Target, a DUF3168 domain-containing protein from Lactobacillaceae: MASPEEDILSTVKSALKDLTVPSYFEGHKHLPALPYITISLSSVQEQHQLRTKEVIKATLAIDLYIDPAKTGQAYSIGRDMINRLQKVQGKEWWSQYNDYSLRTLQNEINGQPVLRLAFLVDYLIYSIKRGA

Starting binder, a 117-residue nanobody (VHH): QVQLQESGGGLVEAGGSLRLSCLGSGLFLSLKDMGWFRQAPGKEREFVASINRSGDTTNYADSVKGRFTISRDNAKNTVYLQMSSLKPEDTAVYYCAGGSDDFIAVWGQGTQVTVSS

Folding the sequences together gives this model.
């Protein structure tokens, strides 16, 4: 039985499987060749309304790293990615896409300039298991 | 290719009852579980109730337990939410949702329920 956090992370990874850009969970020791996407859990917050124990908000950090010369391609990939993520439903726990934000950043990896599209993607995850 | 359509919302006095219906079209039986969610203005969407494919396992949010009953009629491709003892805090847009085996969520467009004091 996966935890709510494990469930949404694995499901998001699966939803991005067929993108032309490979995705990885953050924590790899070797940096992949550009372009690539990393996925990690940024935060988890209990909702403080009347239903606090039944709902958490999980924020995923999803970063696209790509050659700065390909900025148009970067935003096209990002749009496709978000369209897929908006449809994600956890495998074991009821969940719902909530919202996202995007920051466009300039990074440097091994001396190489890199464009980073830094997404924060929110899911509401309910303490209600999917039926069997 | 499943589409969900809610109906039955409206204005009702506190203490009253209302039955919501969620009609599925397309490959309705491809959905394993169905649920109702609601969203009041300025608040996050919250879980209300869920039901498995056979109808023998149901779940309810604590705030509605004992007042709301979810049921389904697979022959009619329909899920129901029977609401009784309604309170002003039940005022919200109610959404029907279903989950498929392939991790794709299907949502209806919502139906407004307004409970007057």
């Amino acid at each position: 039985m996966a935890s709510p956090e494990e469930d949404i992370l694995s499901t998001v990874k699966s939803a991005l499987k067929d993108l032309t850009v490979p995705s990885y969970f953050e924590g790899h020791k070797h940096l992949p060749a550009l372009p690539y996407i990393t996925i990690s859990l940024s935060s988890v917050q209990e909702q403080h309304q009347l239903r606090t124990k039944e709902v958490i908000k999980a924020t995923l950090a999803i970063d696209l790293y790509i050659d700065p010369a390909k900025t148009g391609q970067a935003y096209s990939i990002g749009r496709d990615m978000i369209n897929r993520l908006q449809k994600v439903q956890g495998k074991e726990w009821w969940s719902q896409y909530n919202d996202y934000s995007l920051r466009t950043l300039q990074n440097e990896i091994n001396g190489q300039p890199v464009l980073r599209l830094a997404f924060l993607v929110d899911y509401l995850i309910y303490s209600i298991k999917r039926g069997a | 290719q499943v589409q969900l359509q809610e109906s039955g919302g409206g204005l009702v006095e506190a203490g009253g009852s209302l039955r919501l219906s969620c009609l599925g079209s397309g490959l309705f039986l491809s959905l394993k579980d169905m649920g109702w969610f609601r969203q009041a203005p300025g608040k996050e969407r919250e879980f209300v109730a869920s039901i498995n494919r056979s109808g023998d396992t149901t779940n309810y949010a604590d705030s509605v337990k004992g007042r709301f009953t979810i049921s389904r009629d697979n022959a009619k491709n329909t899920v129901y939410l029977q609401m009784s003892s309604l309170k002003p805090e039940d005022t919200a847009v109610y959404y029907c949702a279903g989950g498929s085996d392939d991790f794709i969520a299907v949502w209806g467009q919502g139906t407004q329920v307004t409970v007057s004091s």

Residues are numbered sequentially along each chain, not by an antibody scheme. All structures and binding effects described here were predicted, and none was measured.

The site spanned helix, strand and loop residues of the target. Binder F37 and S50 rested on target W94, while framework residues F37, R45, F47 and W107 together covered target Q96, Y126 and I128. Binder D33, in CDR1, formed a salt bridge with target R130. CDR3 bonded through its backbone to target K87, Q89 and R130.

Each variant carried mutations in the binder and was compared with the incumbent, the best design up to that point.

## G98N

Binding-wise, the G98N variant was predicted to be impaired. Binder G98, in CDR3, had only grazed target W94, and with asparagine there the complex could not be modelled reliably. Glycine needs little room and allows unusual backbone angles, and either property may have mattered.

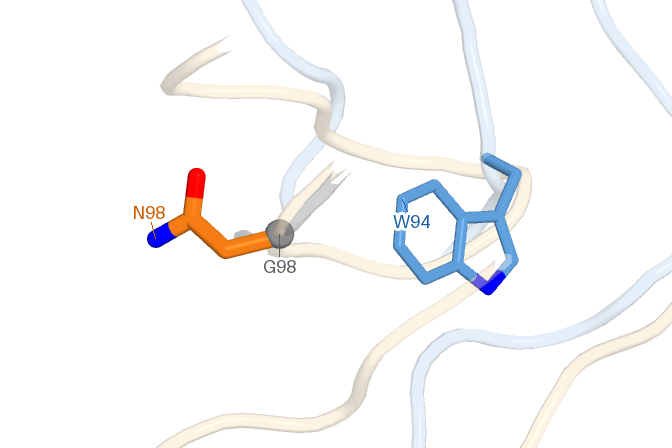
G98N near target W94, laid onto the earlier design's pose, with the old side chain gray, the new one orange and target residues blue. Only one of the repeated predictions is pictured each time, with dashes for its possible hydrogen bonds; some don't hold up in repeat predictions, and the text doesn't count them.

## G35V

Against the target, G35V was predicted to perform worse than the incumbent. This CDR1 glycine also lay at the edge of target W94. Valine might have added a hydrophobic contact, but no dependable binding arrangement emerged, suggesting there was little space to fill.

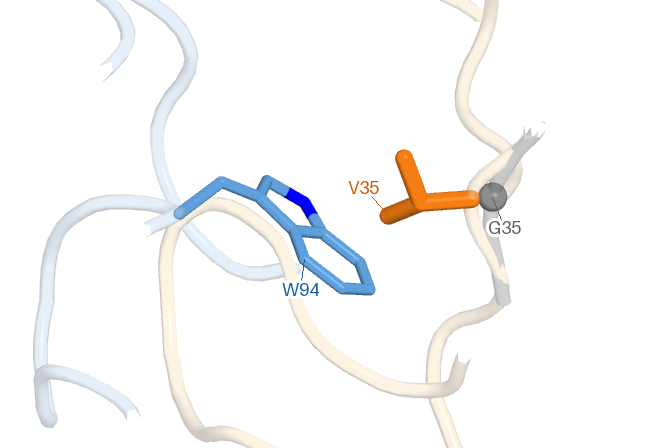
G35V and target W94, with the variant overlaid on the earlier pose.

## K32Q, S50I and A105D

After K32Q, S50I and A105D, the modelled interface was plausibly less stable. Binder K32 in CDR1 had made no lasting contact, S50 in CDR2 had rested on target W94, and A105 in CDR3 had touched target Q89 and bonded to the backbone of target K87. The variant's placement was uncertain, and no single mutation could be blamed.

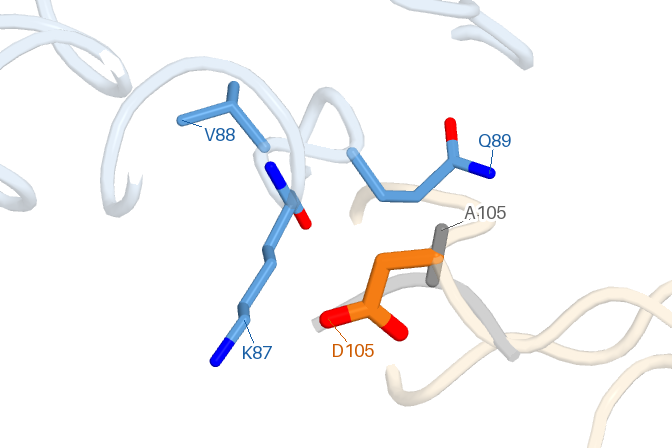
A105D with target K87, V88 and Q89, superimposed on the earlier pose.

## D33E

D33E lowered the predicted affinity relative to the incumbent. Binder D33 had leaned on target W94, paired with target R130 and hydrogen-bonded to the backbone of target G131. Glutamate kept the charge and added one methylene, yet gave no trustworthy pose. The longer reach may have fitted poorly in this particular sequence.

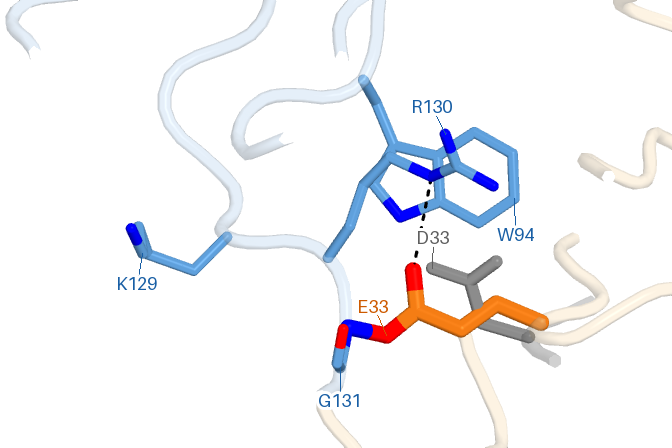
D33E with target W94, K129, R130 and G131.

## A97M

When A97M was applied, predicted binding went down. Binder A97, at the base of CDR3, had just brushed target W94, and the methionine variant could not be placed with confidence. Methionine often suits aromatic neighbours, but was perhaps too long for this spot.

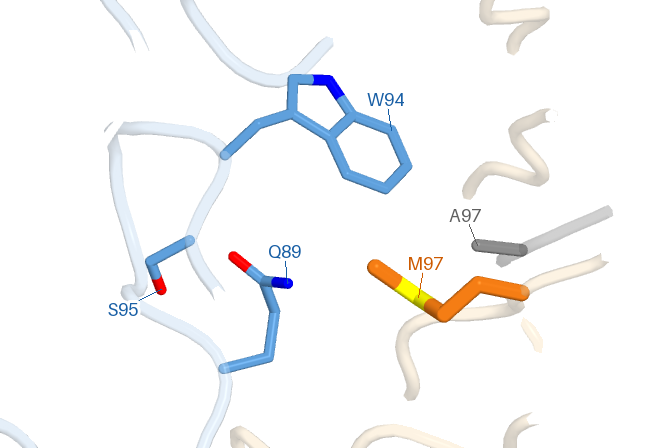
A97M with target Q89, W94 and S95.

## A105V

The A105V variant showed impaired binding in the prediction. Its position on the target was unreliable, whereas binder A105 had formed a backbone-to-backbone hydrogen bond with target K87. Such bonds require two chains to approach closely, which a branched side chain could have obstructed.

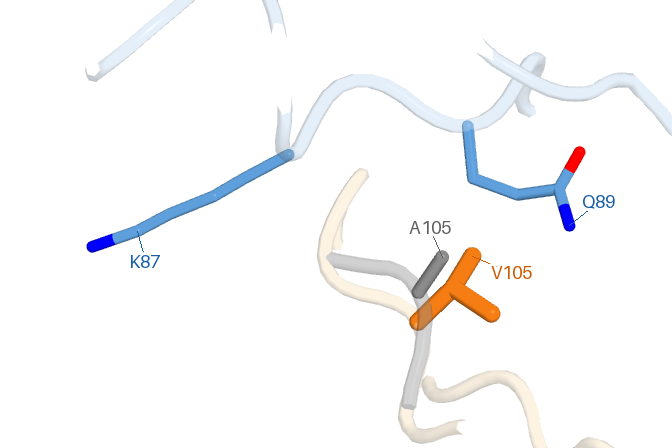
A105V with target K87 and Q89.

## G35Q

G35Q was computed to do worse against the target than the incumbent. Like valine, glutamine at this binder position beside target W94 yielded no credible pose. With both a polar and a nonpolar replacement losing, size seemed a likelier cause than polarity.

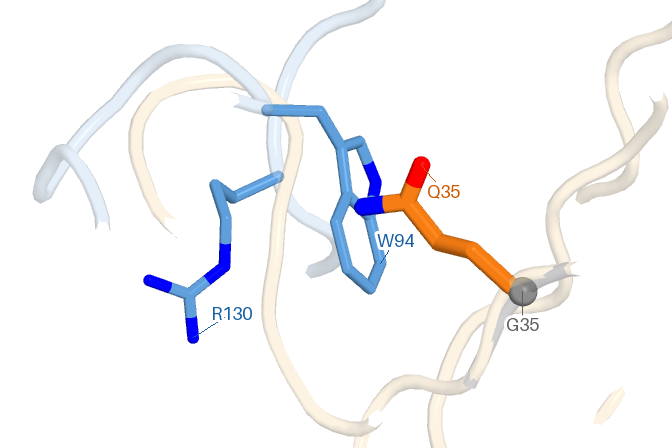
G35Q with target W94 and R130, laid onto the earlier pose.

## A105G

The predicted interface after A105G was plausibly more stable. Binder residue 105 gave up its packing against target Q89 but kept its backbone hydrogen bond with target K87. Removing the methyl group may have let the backbones meet more comfortably, consistent with the valine result. This variant became the incumbent.

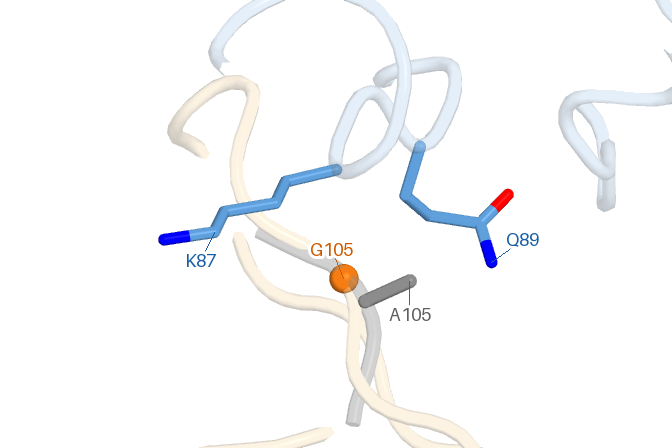
A105G with target K87 and Q89.

## M34W

Relative to the incumbent, M34W raised the predicted affinity. Tryptophan at this CDR1 position touched target W94 only faintly, as methionine had, so the changes lay elsewhere. Binder E44 now packed against target L50, binder W107 hydrogen-bonded to the backbone of target S95, and binder R53 no longer sat near the like-charged target R130.

Position 34 usually faces the nanobody's core, so the larger ring may have adjusted how the binder was seated. M34W joined A105G in the incumbent.

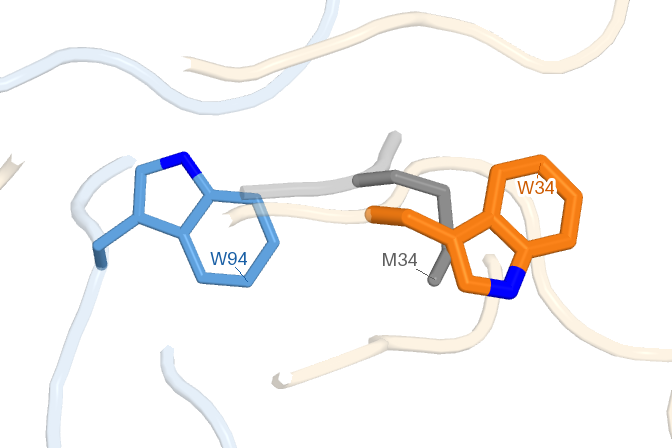
M34W with target W94.

## I104F

With I104F, predicted binding fell sharply. Binder I104, in CDR3, had made only glancing contact with target K87 and Q89, and the variant had no well-defined pose. The old contacts did not explain so large a loss, though the ring may have been hard to accommodate with the surrounding residues as they stood.

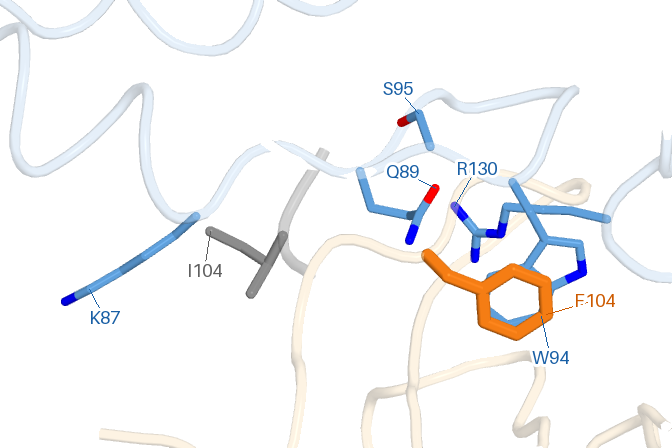
I104F with target K87, Q89, W94, S95 and R130, overlaid on the earlier pose.

## S100D

Predicted binding was essentially unchanged in the S100D variant. Binder residue 100, in CDR3, held target R130 through its backbone both before and after, and the added carboxylate formed no salt bridge with it. Binder D102 gained one with target K91, while binder E44 lost contact with target L50. The mutation was not kept.

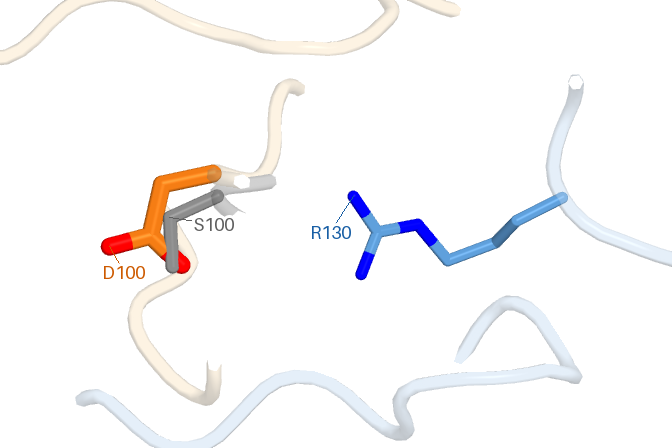
S100D with target R130.

## G99R

Against the target, G99R was predicted to perform far worse than the incumbent. Binder G99, in CDR3, had bonded to target R130 through its backbone. The arginine instead packed on target Q89 and bonded to the backbone of target G90, and binder S50 gained contact with target W94.

However, binder D33, S100 and W107 lost their hydrogen bonds to target G131, R130 and S95, respectively. A bulky residue here seemed to disrupt more than its new contacts repaid, and its positive charge near target R130 may have added to the cost.

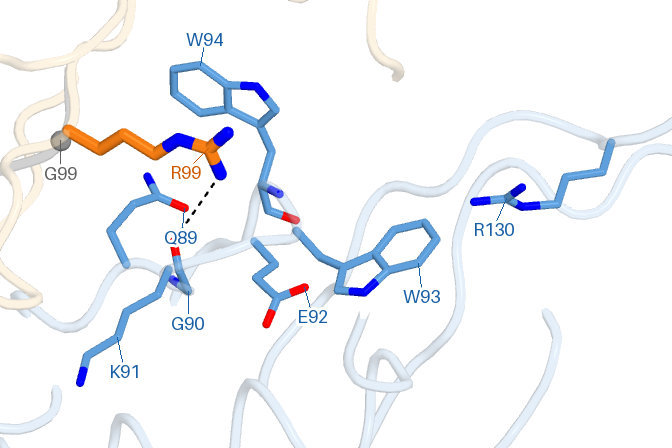
G99R with target Q89, G90, K91, E92, W93, W94 and R130.

## G99Y, F103M and I104A

After G99Y, F103M and I104A, all in CDR3, the predicted interface was plausibly much less stable. Binder F103 had rested on the target helix at S14 and A15 and paired backbones with target Q89, while G99 had held target R130 and I104 had contributed little contact. No reliable complex remained. Bulk at 99 was again a suspect, but the effects could not be separated.

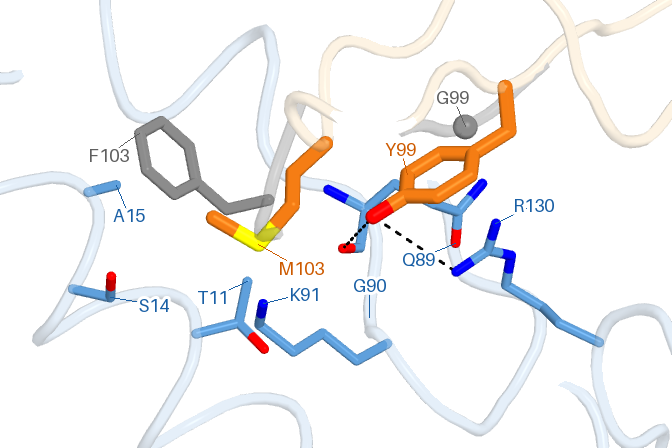
F103M and G99Y with target T11, S14, A15, Q89, G90, K91 and R130.

## K32Y, G35L and A97F

K32Y, G35L and A97F together greatly lowered the predicted affinity and left the pose unresolved. Binder K32 had skimmed target R130, G35 had skimmed target W94, and A97 by now packed against that tryptophan. Crowding around it would fit the earlier results at 35 and 97, although no mutation was isolated here.

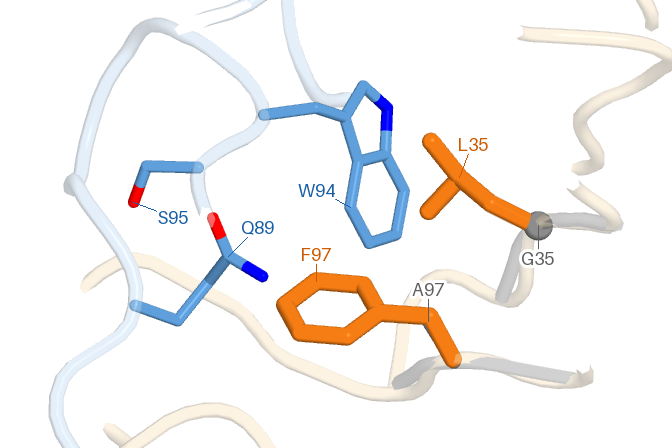
A97F and G35L with target Q89, W94 and S95, superimposed on the earlier pose.

## I104E

When I104E was applied, predicted binding stayed about flat. Like isoleucine, the binder's glutamate only brushed target K87 and Q89, and it made no salt bridge with the lysine. Proximity to an opposite charge was evidently not enough, and the incumbent stood.

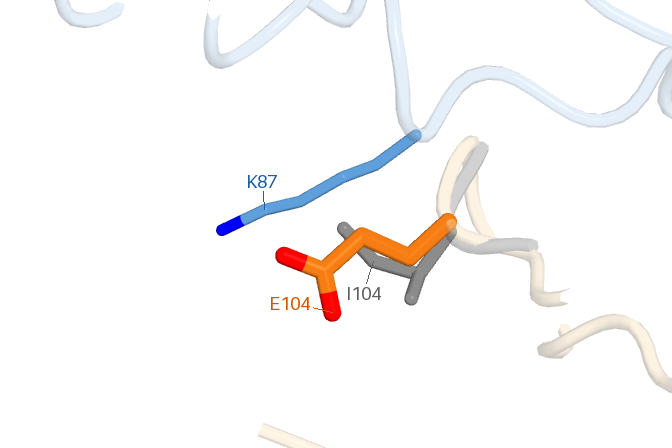
I104E with target K87.

## D102L

Binding-wise, the D102L variant was computed to be impaired. Binder D102, in CDR3, had lightly touched target T11, Q89 and K91. Leucine stayed loosely in touch with the last two, and binder E44 lost its packing on target L50. Removing a negative charge near target K91 may have cost some attraction, with no firm hydrophobic contact in return.

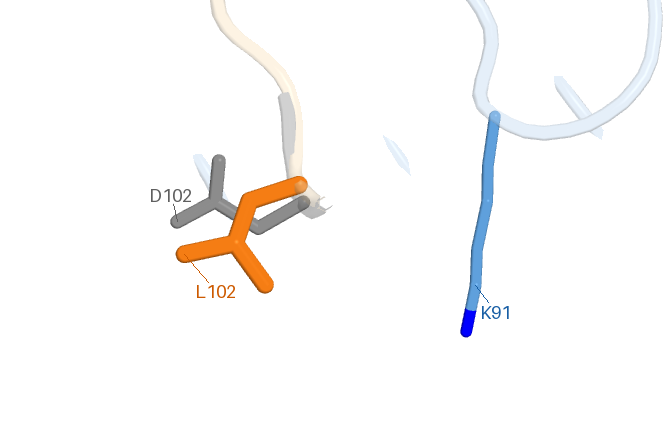
D102L with target K91.

## G105T

G105T was predicted to fare far worse against the target than the incumbent. Binder G105 had paired backbones with target K87, whereas the threonine variant gave no convincing pose. Threonine branches next to the backbone, as valine does, which strengthened the inference that this position had almost no spare room.

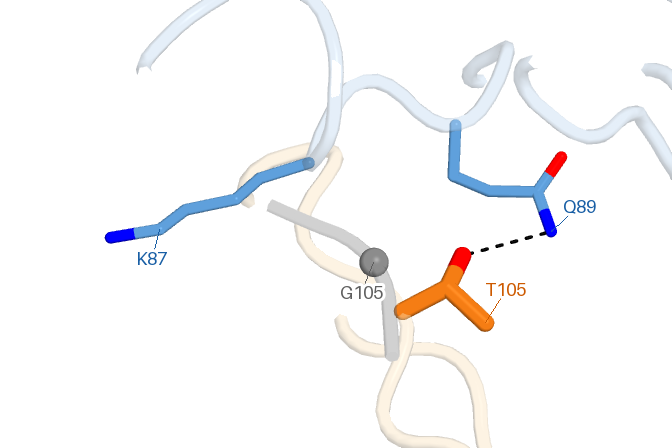
G105T with target K87 and Q89.

## D33E, A97V and I104F

The modelled interface after D33E, A97V and I104F was plausibly more stable, and all three mutations were kept. Binder E33 preserved the aspartate's packing on target W94 and R130, its salt bridge to R130 and its bond to the backbone of target G131. Binder V97 packed on target W94, as alanine had, and binder F104 now lay against target K87. Binder E44 moved from target L50 to V55.

D33E had lost on its own in the starting design, and I104F had lost heavily in this same incumbent. Their effects thus appeared to depend on context. Valine may have filled the space beside target W94 without overfilling it, but it was never tried alone and could not be given the credit.

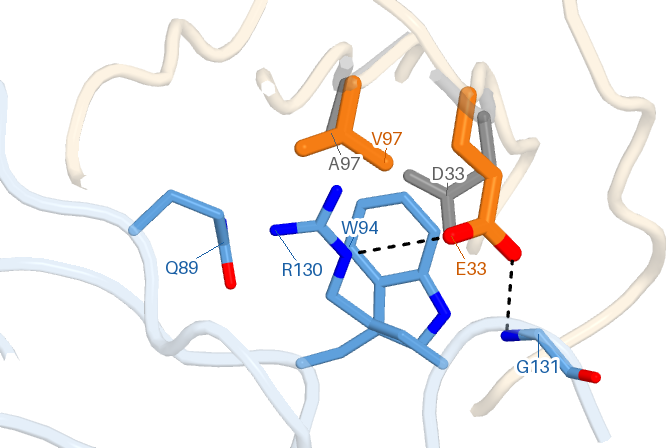
D33E and A97V with target Q89, W94, R130 and G131.

## The resulting design

The best design overall carried D33E, M34W, A97V, I104F and A105G. It was predicted to bind far better than the starting nanobody, and its interface was modelled with confidence.

Final binder: QVQLQESGGGLVEAGGSLRLSCLGSGLFLSLKEWGWFRQAPGKEREFVASINRSGDTTNYADSVKGRFTISRDNAKNTVYLQMSSLKPEDTAVYYCVGGSDDFFGVWGQGTQVTVSS

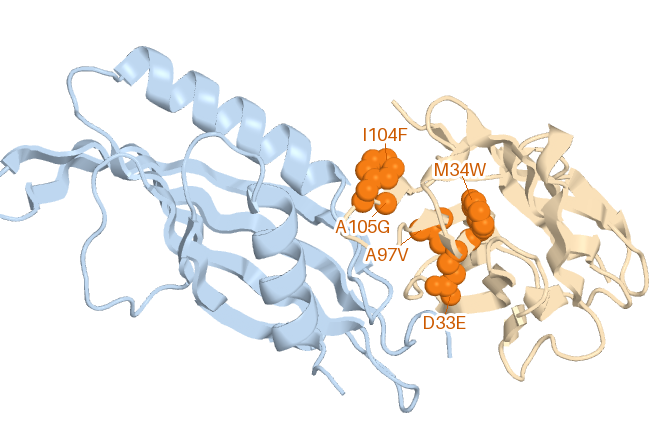
The whole final complex, with the target pale blue, the binder pale orange and side chains that differ from the start as orange spheres.

For this target, the predictions favored a snug fit around W94, supplied by an acidic residue at binder 33 that also paired with target R130, aromatic F37 and a compact hydrophobic residue at 97. Tryptophan at binder 34 seemed to help indirectly. The rest of the framework face, E44, R45, F47 and W107, covered target Q47, V55, S95, Q96, Y126 and I128, though these positions were never varied.

In CDR3, the models favored backbone hydrogen bonds from binder G99 and S100 to target R130, from F103 to target Q89, and from G105 to target K87. Phenylalanines at 103 and 104 rested on the target helix at S14 and A15 and on target K87, respectively, with F104 favored only alongside E33 and V97. Aspartate was preferred to leucine at binder 102, while new acids at 100 and 104 brought no predicted gain.

The predictions argued against replacing the glycines at binder positions 35, 98, 99 and 105, and against long or bulky side chains at 97.